# Editing a minibinder against an sce7726 family protein from Eubacterium

Target, the sce7726 family protein: MLYDKDIREPLFDFLDDIYLTNRIIEEKQMGCSRADVVMVTPLAIYGIEIKSDADTYARLKRQVRDYDNFYDYNYVVVGTSHAYHIQEHVPDYWGIITVEQKKQ

Starting binder, 88 residues: NDEVQKRLKALRKKLKELQEKLAALPESEEDAIIDVKSKIDVVQIRIEALEDIASGKVKPKKPKKANYTVEGGSSDPEHIKEVTIRLN

A model of the two together, with the target as the first chain:
């Protein structure tokens, strides 16, 4: 069971390894919604939505519209409970990042 | 470098256009005002980041010791399509 705080640390480490120059802003207001994470690179600005194992899809349709309105690229970051169905809830041009716990 | 300066020039032009649009909006247009203010914020964030990079205030991130492994990926690092981060 991965909660939001369990996802953020490995997510940010991963982003730092891929986007060597980046700036992270958490909980950024965008229109009437709030982005979980915004990342700025020299080339683009990214919206990043986190759907932990504890979250539902209830507000995601509205959030997708706001992310698409404000950012160049968008990612959805999920735990394993959402990994199978998340592509049904975001546009196919969004990136999907799955965070899994190590095998036991 | 020329690419950063080109992006700054375009972003500064966009900022000016958005500020003029905001100033022209009647106060009754509440949703449009929120939308334009949010777009201004996004452009300002991008400008500030690029200015810091151009002035040498931003250092590249250091590689970290991995507490995870990565599966999947994309040939386009600007837009990752699908990856899995496995925690160690």
């Amino acid at each position: 069971m991965l909660y939001d705080k369990d996802i953020r640390e490995p997510l940010f480490d991963f982003l730092d390894d891929i986007y060597l120059t980046n700036r992270i802003i958490e909980e950024k207001q965008m229109g009437c919604s709030r982005a979980d994470v915004v990342m700025v690179t020299p080339l683009a600005i990214y919206g990043i939505e986190i759907k932990s194992d504890a979250d539902t899809y209830a507000r995601l349709k509205r959030q997708v519209r706001d992310y698409d309105n404000f950012y160049d690229y968008n990612y959805v970051v999920v735990g394993t409970s959402h990994a199978y169905h998340i592509q049904e809830h975001v546009p196919d041009y969004w990136g999907i990042i799955t965070v899994e716990q190590k095998k036991q | 470098n020329d690419e950063v300066q080109k992006r700054l020039k375009a972003l500064r032009k966009k900022l000016k256009e958005l500020q003029e649009k905001l100033a022209a909006l009647p106060e009754s247009e509440e949703d449009a005002i929120i939308d334009v203010k949010s777009k201004i914020d996004v452009v300002q964030i991008r400008i500030e980041a690029l200015e810091d990079i151009a002035s040498g205030k931003v250092k590249p991130k250091k590689p970290k010791k991995a507490n995870y492994t990565v599966e999947g990926g994309s040939s386009d690092p600007e837009h990752i399509k699908e990856v899995t981060i496995r925690l160690n």

The site had three parts. The binder's helix 2 lay across target strand residues including Arg23, Ile25 and Val40. A long binder loop passed target Leu20 and the acidic helix bearing Asp13, Asp16 and Asp17. Beyond strand 1, another loop crossed several target tyrosines and led into strand 2, which paired with the target strand running from Ile96 to Glu100.

All structures and effects came from a prediction model and its rating of the interface, not from measurement.

## The tyrosine patch, helix 2 and the flanking contacts

Step 1 tried H79Q in the loop before strand 2, where the histidine rested on target Tyr73 and hydrogen-bonded to the backbone of Tyr93. The prediction hardly moved, and the starting design was kept. Glutamine held the Tyr73 contact without the hydrogen bond, suggesting that this bond contributed little.

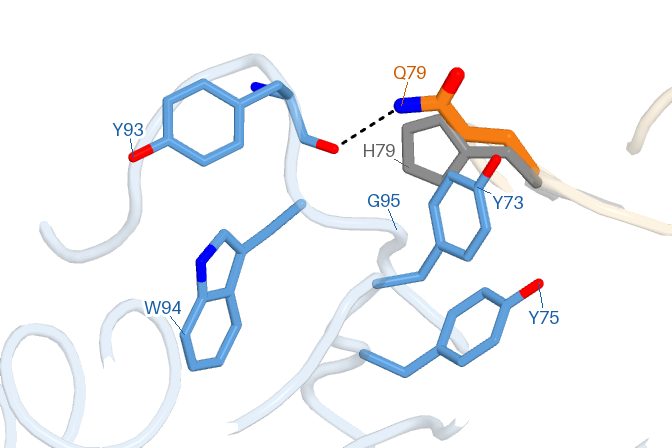
H79Q, with the old side chain in gray, the new one in orange, and target residues including Tyr73 and Tyr93 in blue. Dashes in these pictures mark polar contacts in a single prediction; some don't hold up in repeat predictions, and the text doesn't count them.

Step 2 combined D35N, A49V and R86D. In helix 2, Asp35 had hydrogen-bonded to target Asn69 and Ala49 had touched target Arg23 and Val40; in strand 2, Arg86 had formed a salt bridge with target Glu100. The result was a predicted gain, and all three edits were carried forward.

Asn35 and Val49 kept the same partners, while Asp86 paired with target Lys102. Elsewhere, the backbone of binder Lys64 and Lys65 gained hydrogen bonds to target Asp17, and strand 1 lost some contact with that target helix. Valine may have filled the space by Val40 better, or the new charge pair may have helped, but this step could not separate the edits.

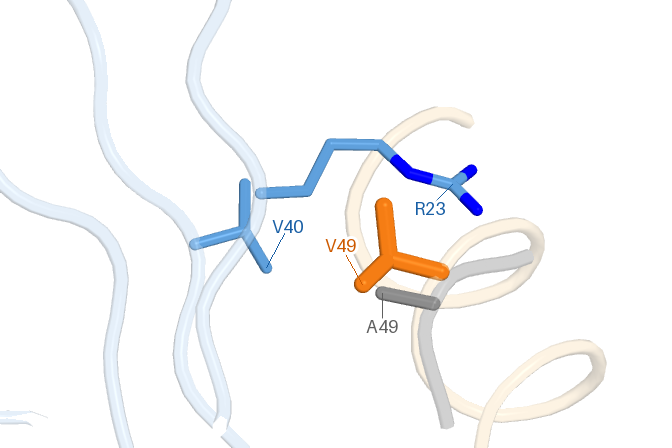
A49V beside target Arg23 and Val40.

Step 3 made V58L in the loop after helix 2, where valine only grazed target Thr21 and Arg23. A predicted gain made this the best design so far. Leucine settled against Thr21, and binder Lys61 gained a hydrogen bond to the backbone of target Asn22. The longer side chain probably closed a gap that valine could not span and helped seat the loop.

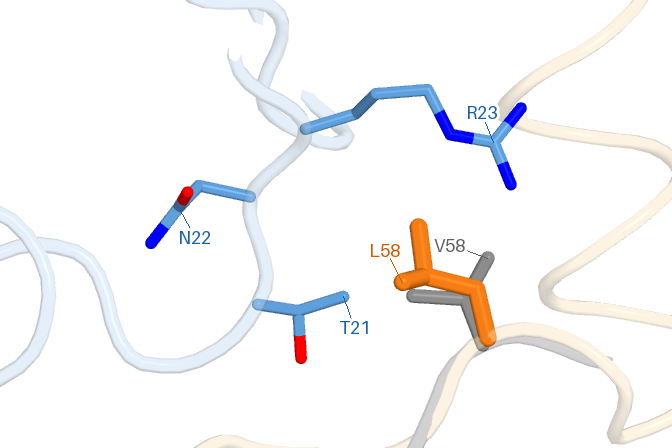
V58L near target Thr21, Asn22 and Arg23.

Step 4 brought together E78N, E82Q and T84N. Binder Glu78 had touched target Leu43 and Tyr73, with backbone hydrogen bonds to Tyr19 and Tyr46 and a side-chain bond to Tyr46. On strand 2, Glu82 had just brushed target Gln87 and Ile96, and Thr84 target Thr98 and Glu100. No clear change was predicted, so the edits were dropped.

Asn78 kept the backbone bonds, Gln82 stayed peripheral, and Asn84 hydrogen-bonded to target Thr80, Thr98 and Glu100. Binder Ile85 and Leu87 lost some packing, which may have offset the new bonds.

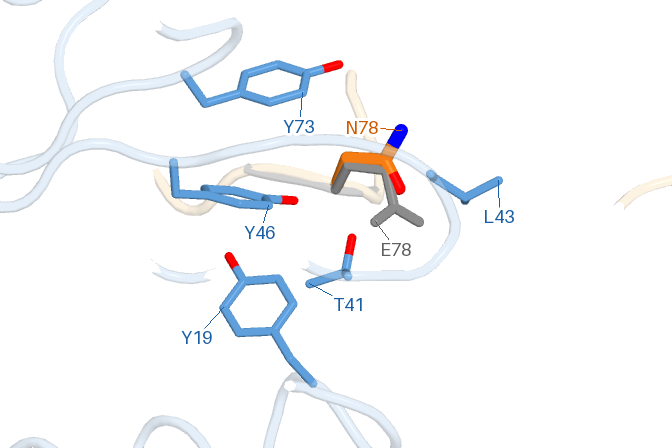
E78N among target Tyr19, Leu43, Tyr46 and Tyr73.

Step 5 changed the same glutamate alone, with E78Q removing the charge next to target Tyr46. It came out level with the best design so far and was not kept. Glutamine preserved the packing and backbone bonds but not the side-chain bond to Tyr46, so neither that bond nor the charge seemed necessary.

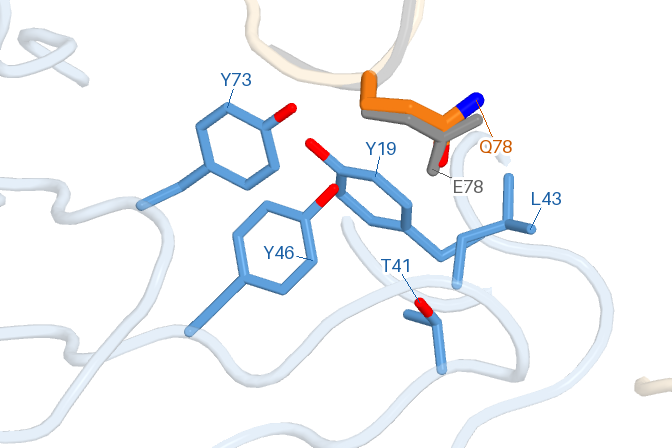
E78Q with target Tyr19, Leu43, Tyr46 and Tyr73.

## The acidic helix and the surface near Asp72

Step 6 introduced K64H in the long loop, where lysine lay against target Asp13 and Asp16 and formed a salt bridge with the latter. Neither gain nor loss was predicted, and lysine stayed. Histidine hydrogen-bonded to both aspartates and retained the backbone bond to target Asp17, apparently a fair exchange for the charge pair.

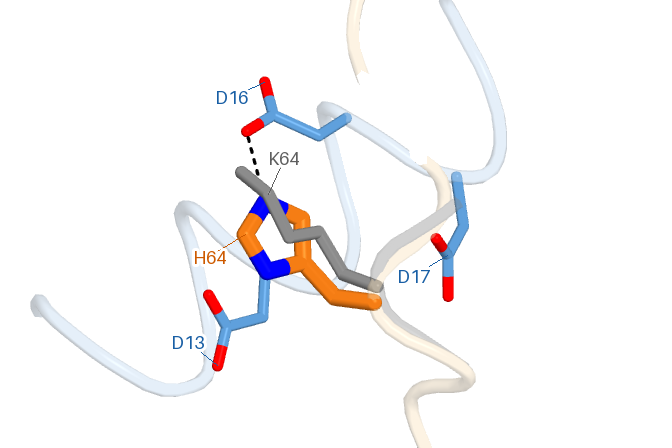
K64H facing target Asp13, Asp16 and Asp17.

Step 7 placed R46L in helix 2. The arginine had formed a salt bridge with target Asp72, hydrogen-bonded to the backbone of target Leu43 and leaned on target Ile45. The edit brought a predicted loss and was discarded. Leucine kept only the Ile45 contact. A plausible reason was that a purely nonpolar side chain suited this partly polar spot poorly.

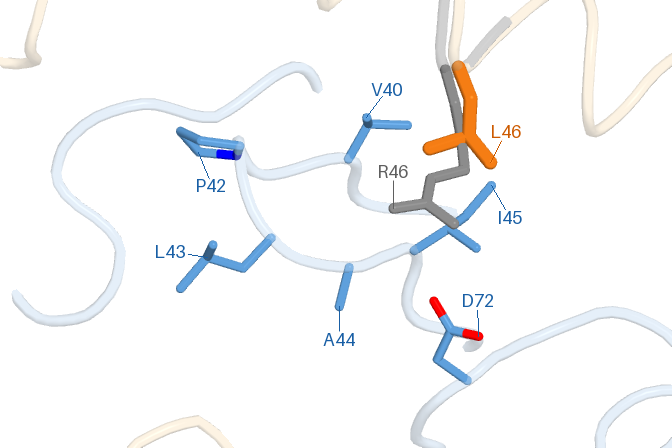
R46L near target Leu43, Ile45 and Asp72.

Step 8 tested K65G at a loop position that bonded to target Asp17 through its backbone. The prediction was essentially unchanged, and the edit was left behind. Glycine made the same bond, which suggested that the lysine side chain was dispensable.

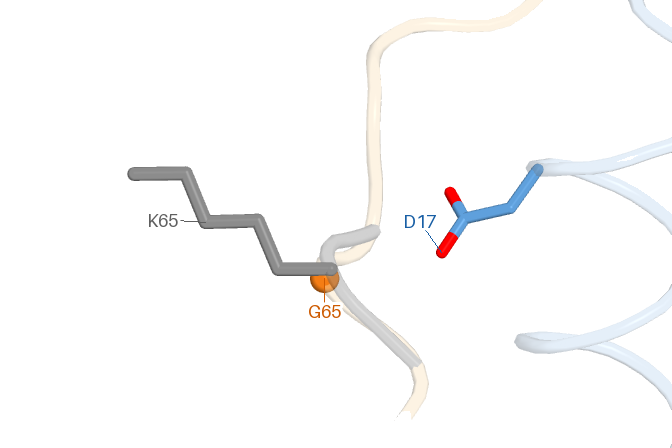
K65G beside target Asp17.

## The binder's tail, loops and helix 2

Step 9 made L87K just past strand 2, where leucine touched target Leu2, Pro10, Val99, Glu100 and Gln101. The designs were about even, so leucine remained. Lysine lost the packing on Val99 and Glu100, reached target Asp6 and preserved the backbone pairing with Glu100. Its long hydrocarbon stem probably stood in for part of the leucine.

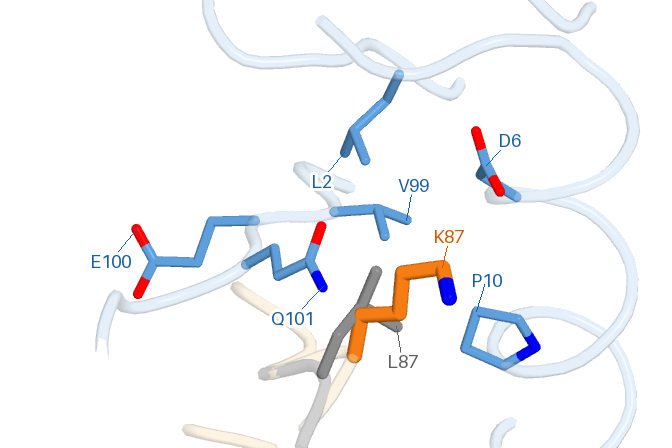
L87K among target Leu2, Asp6, Pro10, Val99 and Gln101.

Step 10 joined N35D, K65S and H79M. Binder Asn35 had bonded to target Asn69, and the Lys65 backbone to target Asp17. By now, binder His79 lay against target Tyr73, Tyr75 and Trp94 and bonded to the backbone of Asn74 and Gly95. The set made no appreciable predicted difference and was not adopted.

Asp35 and Ser65 kept their bonds, whereas Met79 retained only the tyrosine contacts. As with H79Q, the histidine's hydrogen bonds appeared replaceable.

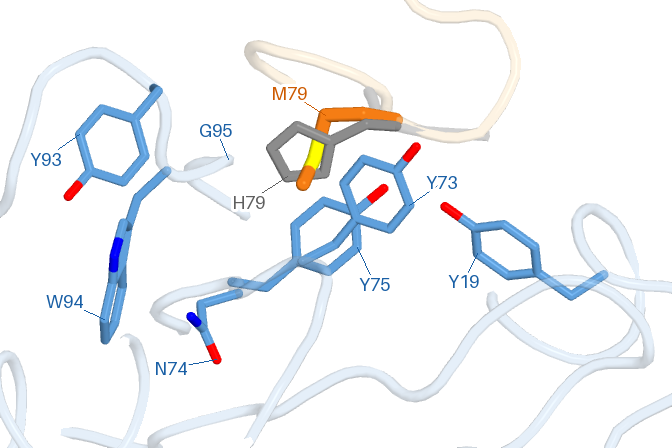
H79M against target Tyr73, Tyr75 and Trp94.

Step 11 isolated N35D, restoring the starting residue opposite target Asn69. The prediction held steady, and asparagine stayed in place. Aspartate made the same hydrogen bond. This implied that the gain in step 2 owed more to A49V, R86D or both than to D35N.

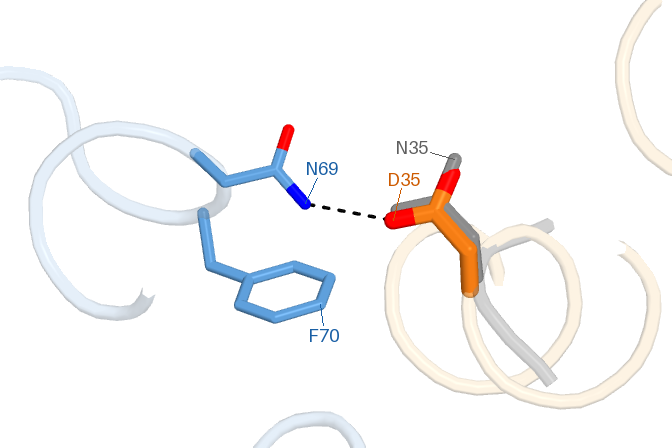
N35D near target Asn69 and Phe70.

Step 12 tried R46E, reversing the charge of the arginine that paired with target Asp72. The predicted outcome was a near tie, and arginine was retained. Glutamate touched target Ile45 but sat close to the like charge of Asp72. Helix 2 lost some packing, while binder Arg7 gained contacts with target Thr41, Pro42 and Ala44.

Losing the salt bridge therefore could not by itself explain R46L. The position may simply have preferred a polar residue, or the new Arg7 contacts may have compensated here.

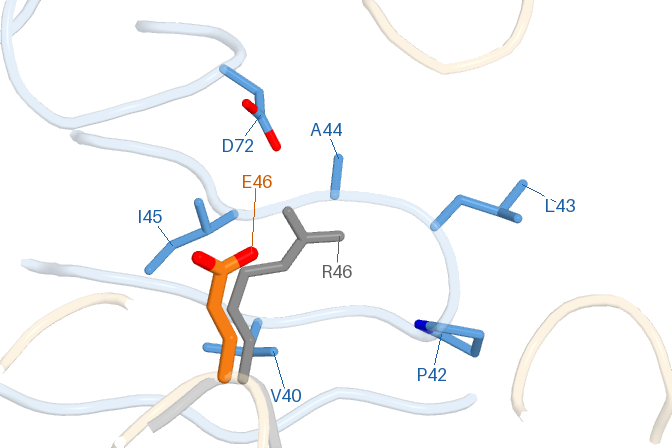
R46E with target Pro42, Ala44, Ile45 and Asp72.

Step 13 returned to the long loop with K65R, at the lysine whose backbone met target Asp17. No gain or loss emerged, and the edit was set aside. Arginine repeated the backbone bond and found no new partner for its charge.

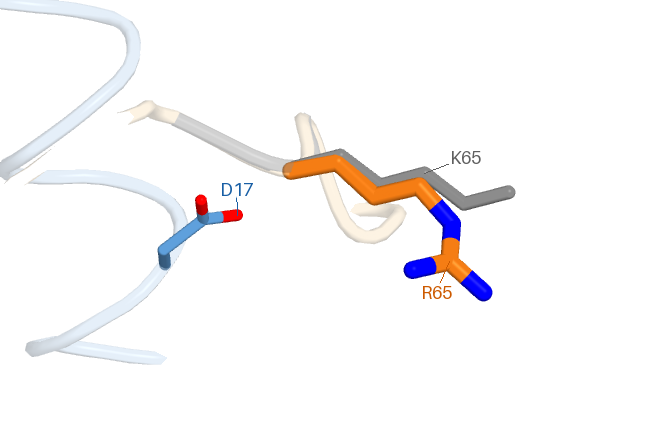
K65R next to target Asp17.

Step 14 put a hydrophobic residue at the same backbone contact, with K65L. Again the prediction stayed flat and lysine was kept. The bond to target Asp17 had now survived glycine, serine, arginine and leucine, as expected of a contact made by the main chain.

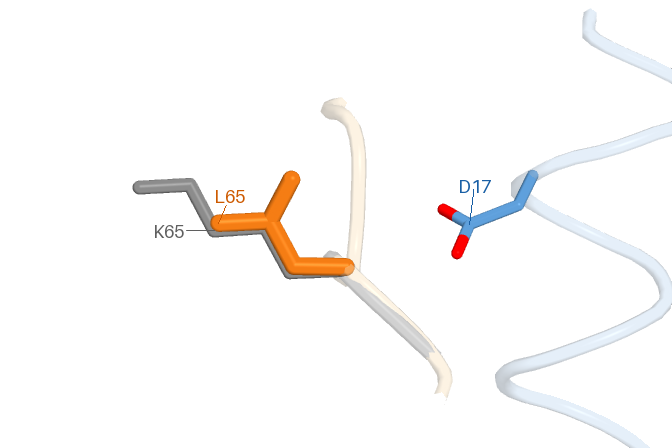
K65L alongside target Asp17.

Step 15 grouped R7M, I45V and E82D. Arg7 in helix 1 had touched target Leu43, the binder's Ile45 had rested on target Ile25 and Lys28, and Glu82 had skimmed target Gln87 and Ile96. The predicted effect was neutral, and none was carried forward.

Met7 still reached Leu43, but the shorter Val45 made only glancing contact, as did Asp82. The contacts did not explain why the looser helix packing carried no evident cost.

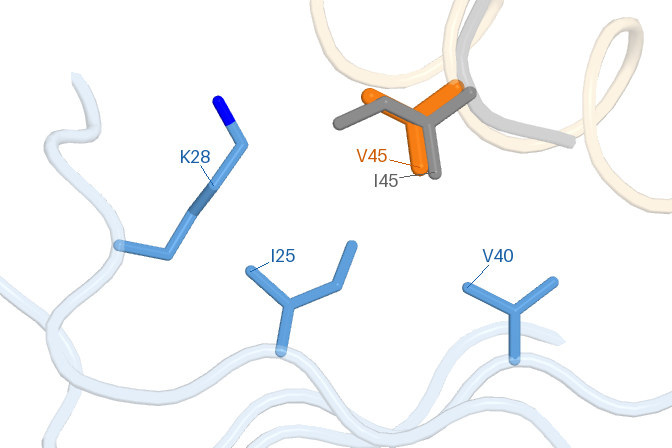
Binder edit I45V over target Ile25, Lys28 and Val40.

## The long loop and its neighbours

Step 16 applied P60M, Y68F and E78L. Binder Pro60 had lain on target Leu20, Tyr68 on target Phe14 and Ile18, and Glu78 among the target tyrosines. The variant roughly matched the best design so far and did not replace it.

Met60 and Phe68 kept the same partners, and Leu78 kept its packing and backbone bonds, although binder Asp76 let go of target Tyr73. The Tyr68 hydroxyl and Glu78 carboxylate seemed to add little.

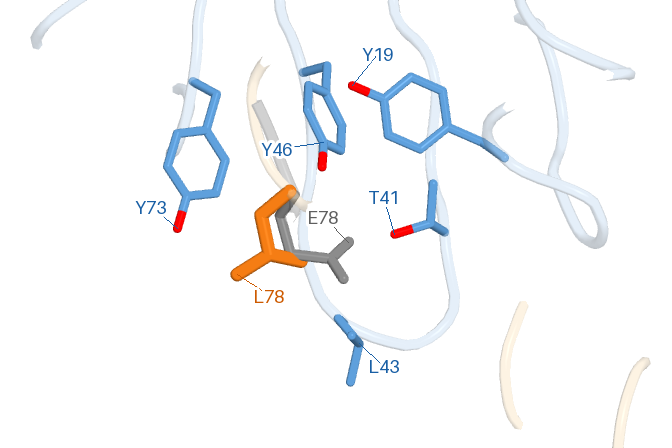
E78L amid target Tyr19, Leu43, Tyr46 and Tyr73.

Step 17 combined I53M, K61E and K65M. Binder Ile53 had touched target Thr21 and Pro42. Lys61 had lain along target Asp16, Leu20 and Asn22, bonding to the backbone of the latter two, and Lys65 had made its backbone bond to target Asp17. A large predicted loss followed, and the set was rejected.

Glu61 kept the backbone pairing with Leu20 but lost the packing there and the Asn22 contacts, and it put a negative charge beside Asp16. Both methionines kept the earlier contacts and added others, while binder Arg46 lost its bond to target Leu43. Repulsion from the acidic helix made K61E the likeliest cause, though it was not tested alone and I53M may have contributed.

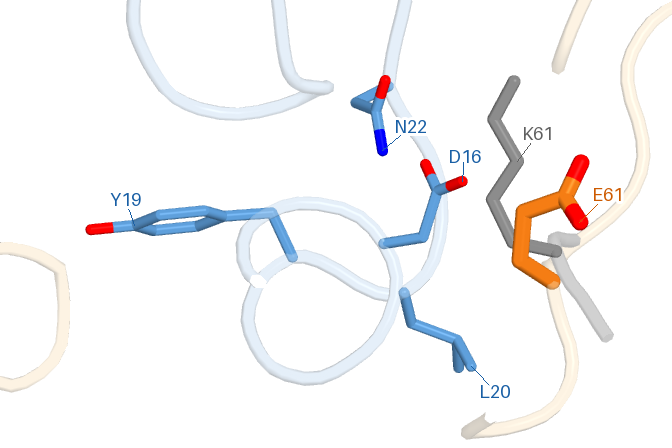
K61E near target Asp16, Leu20 and Asn22.

## The paired strands

Step 18 made E82M in strand 2, where glutamate scarcely reached target Gln87 and Ile96. It left the prediction much as it was and was not retained. Methionine was similarly peripheral, so its hydrophobic side chain probably found little to bury against.

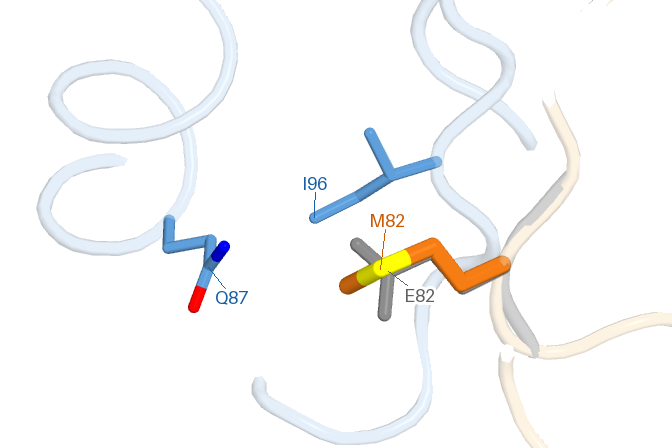
E82M near target Gln87 and Ile96.

Step 19 tried I85V, shortening a side chain that nestled among target Pro10, Phe14, Ile97 and Val99. There was no clear predicted change, and isoleucine stayed. Valine lost Ile97 and Val99 but kept Pro10, Phe14 and the backbone pairing with target Thr98 and Glu100, which apparently sufficed.

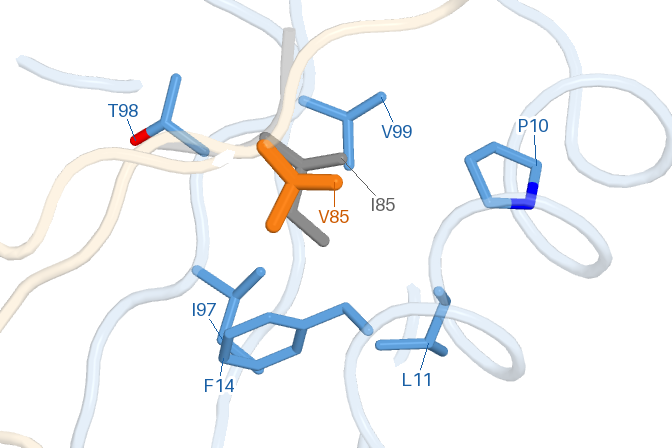
I85V among target Pro10, Phe14, Ile97 and Val99.

## The whole interface

The best design overall carried D35N, A49V, V58L and R86D. It showed a large predicted gain over the start, and its interface was modelled with confidence.

Final binder: NDEVQKRLKALRKKLKELQEKLAALPESEEDAIINVKSKIDVVQIRIEVLEDIASGKLKPKKPKKANYTVEGGSSDPEHIKEVTIDLN

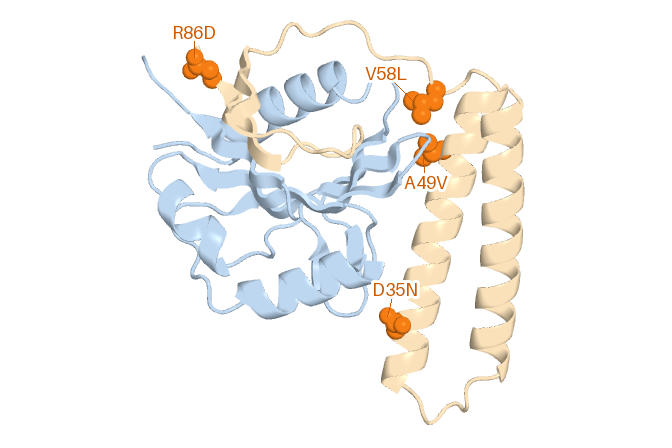
The final complex, with the target in pale blue, the binder in pale orange and the side chains that differ from the start as orange spheres.

The predictions favored a helix 2 with a hydrophobic face at binder positions 42, 45, 49, 50 and 53, bordered by Asp41 and Asp52 pairing with target Lys28 and Arg23. Just beyond it, leucine at 58, long enough to reach target Thr21, was the only edit to give a predicted gain on its own. Valine at 49 and aspartate at 86 were favored only as part of a group, and the Asp86 salt bridge was absent from the final model.

Backbone hydrogen bonds carried much of the remaining interface, through binder positions 61, 64 to 66, 78 and 80 and the strand pairing at 81, 83, 85 and 87. Aromatic or aliphatic side chains at 68, 80, 83 and 85 covered target Phe14. Binder positions 65, 78 and 82 accepted very different side chains without predicted benefit or cost.

At binder position 46, the predictions favored a long polar residue, arginine or glutamate, over leucine. They also favored keeping Lys61 and Ile53, and the likeliest thing to avoid was a negative charge at 61, facing target Asp16.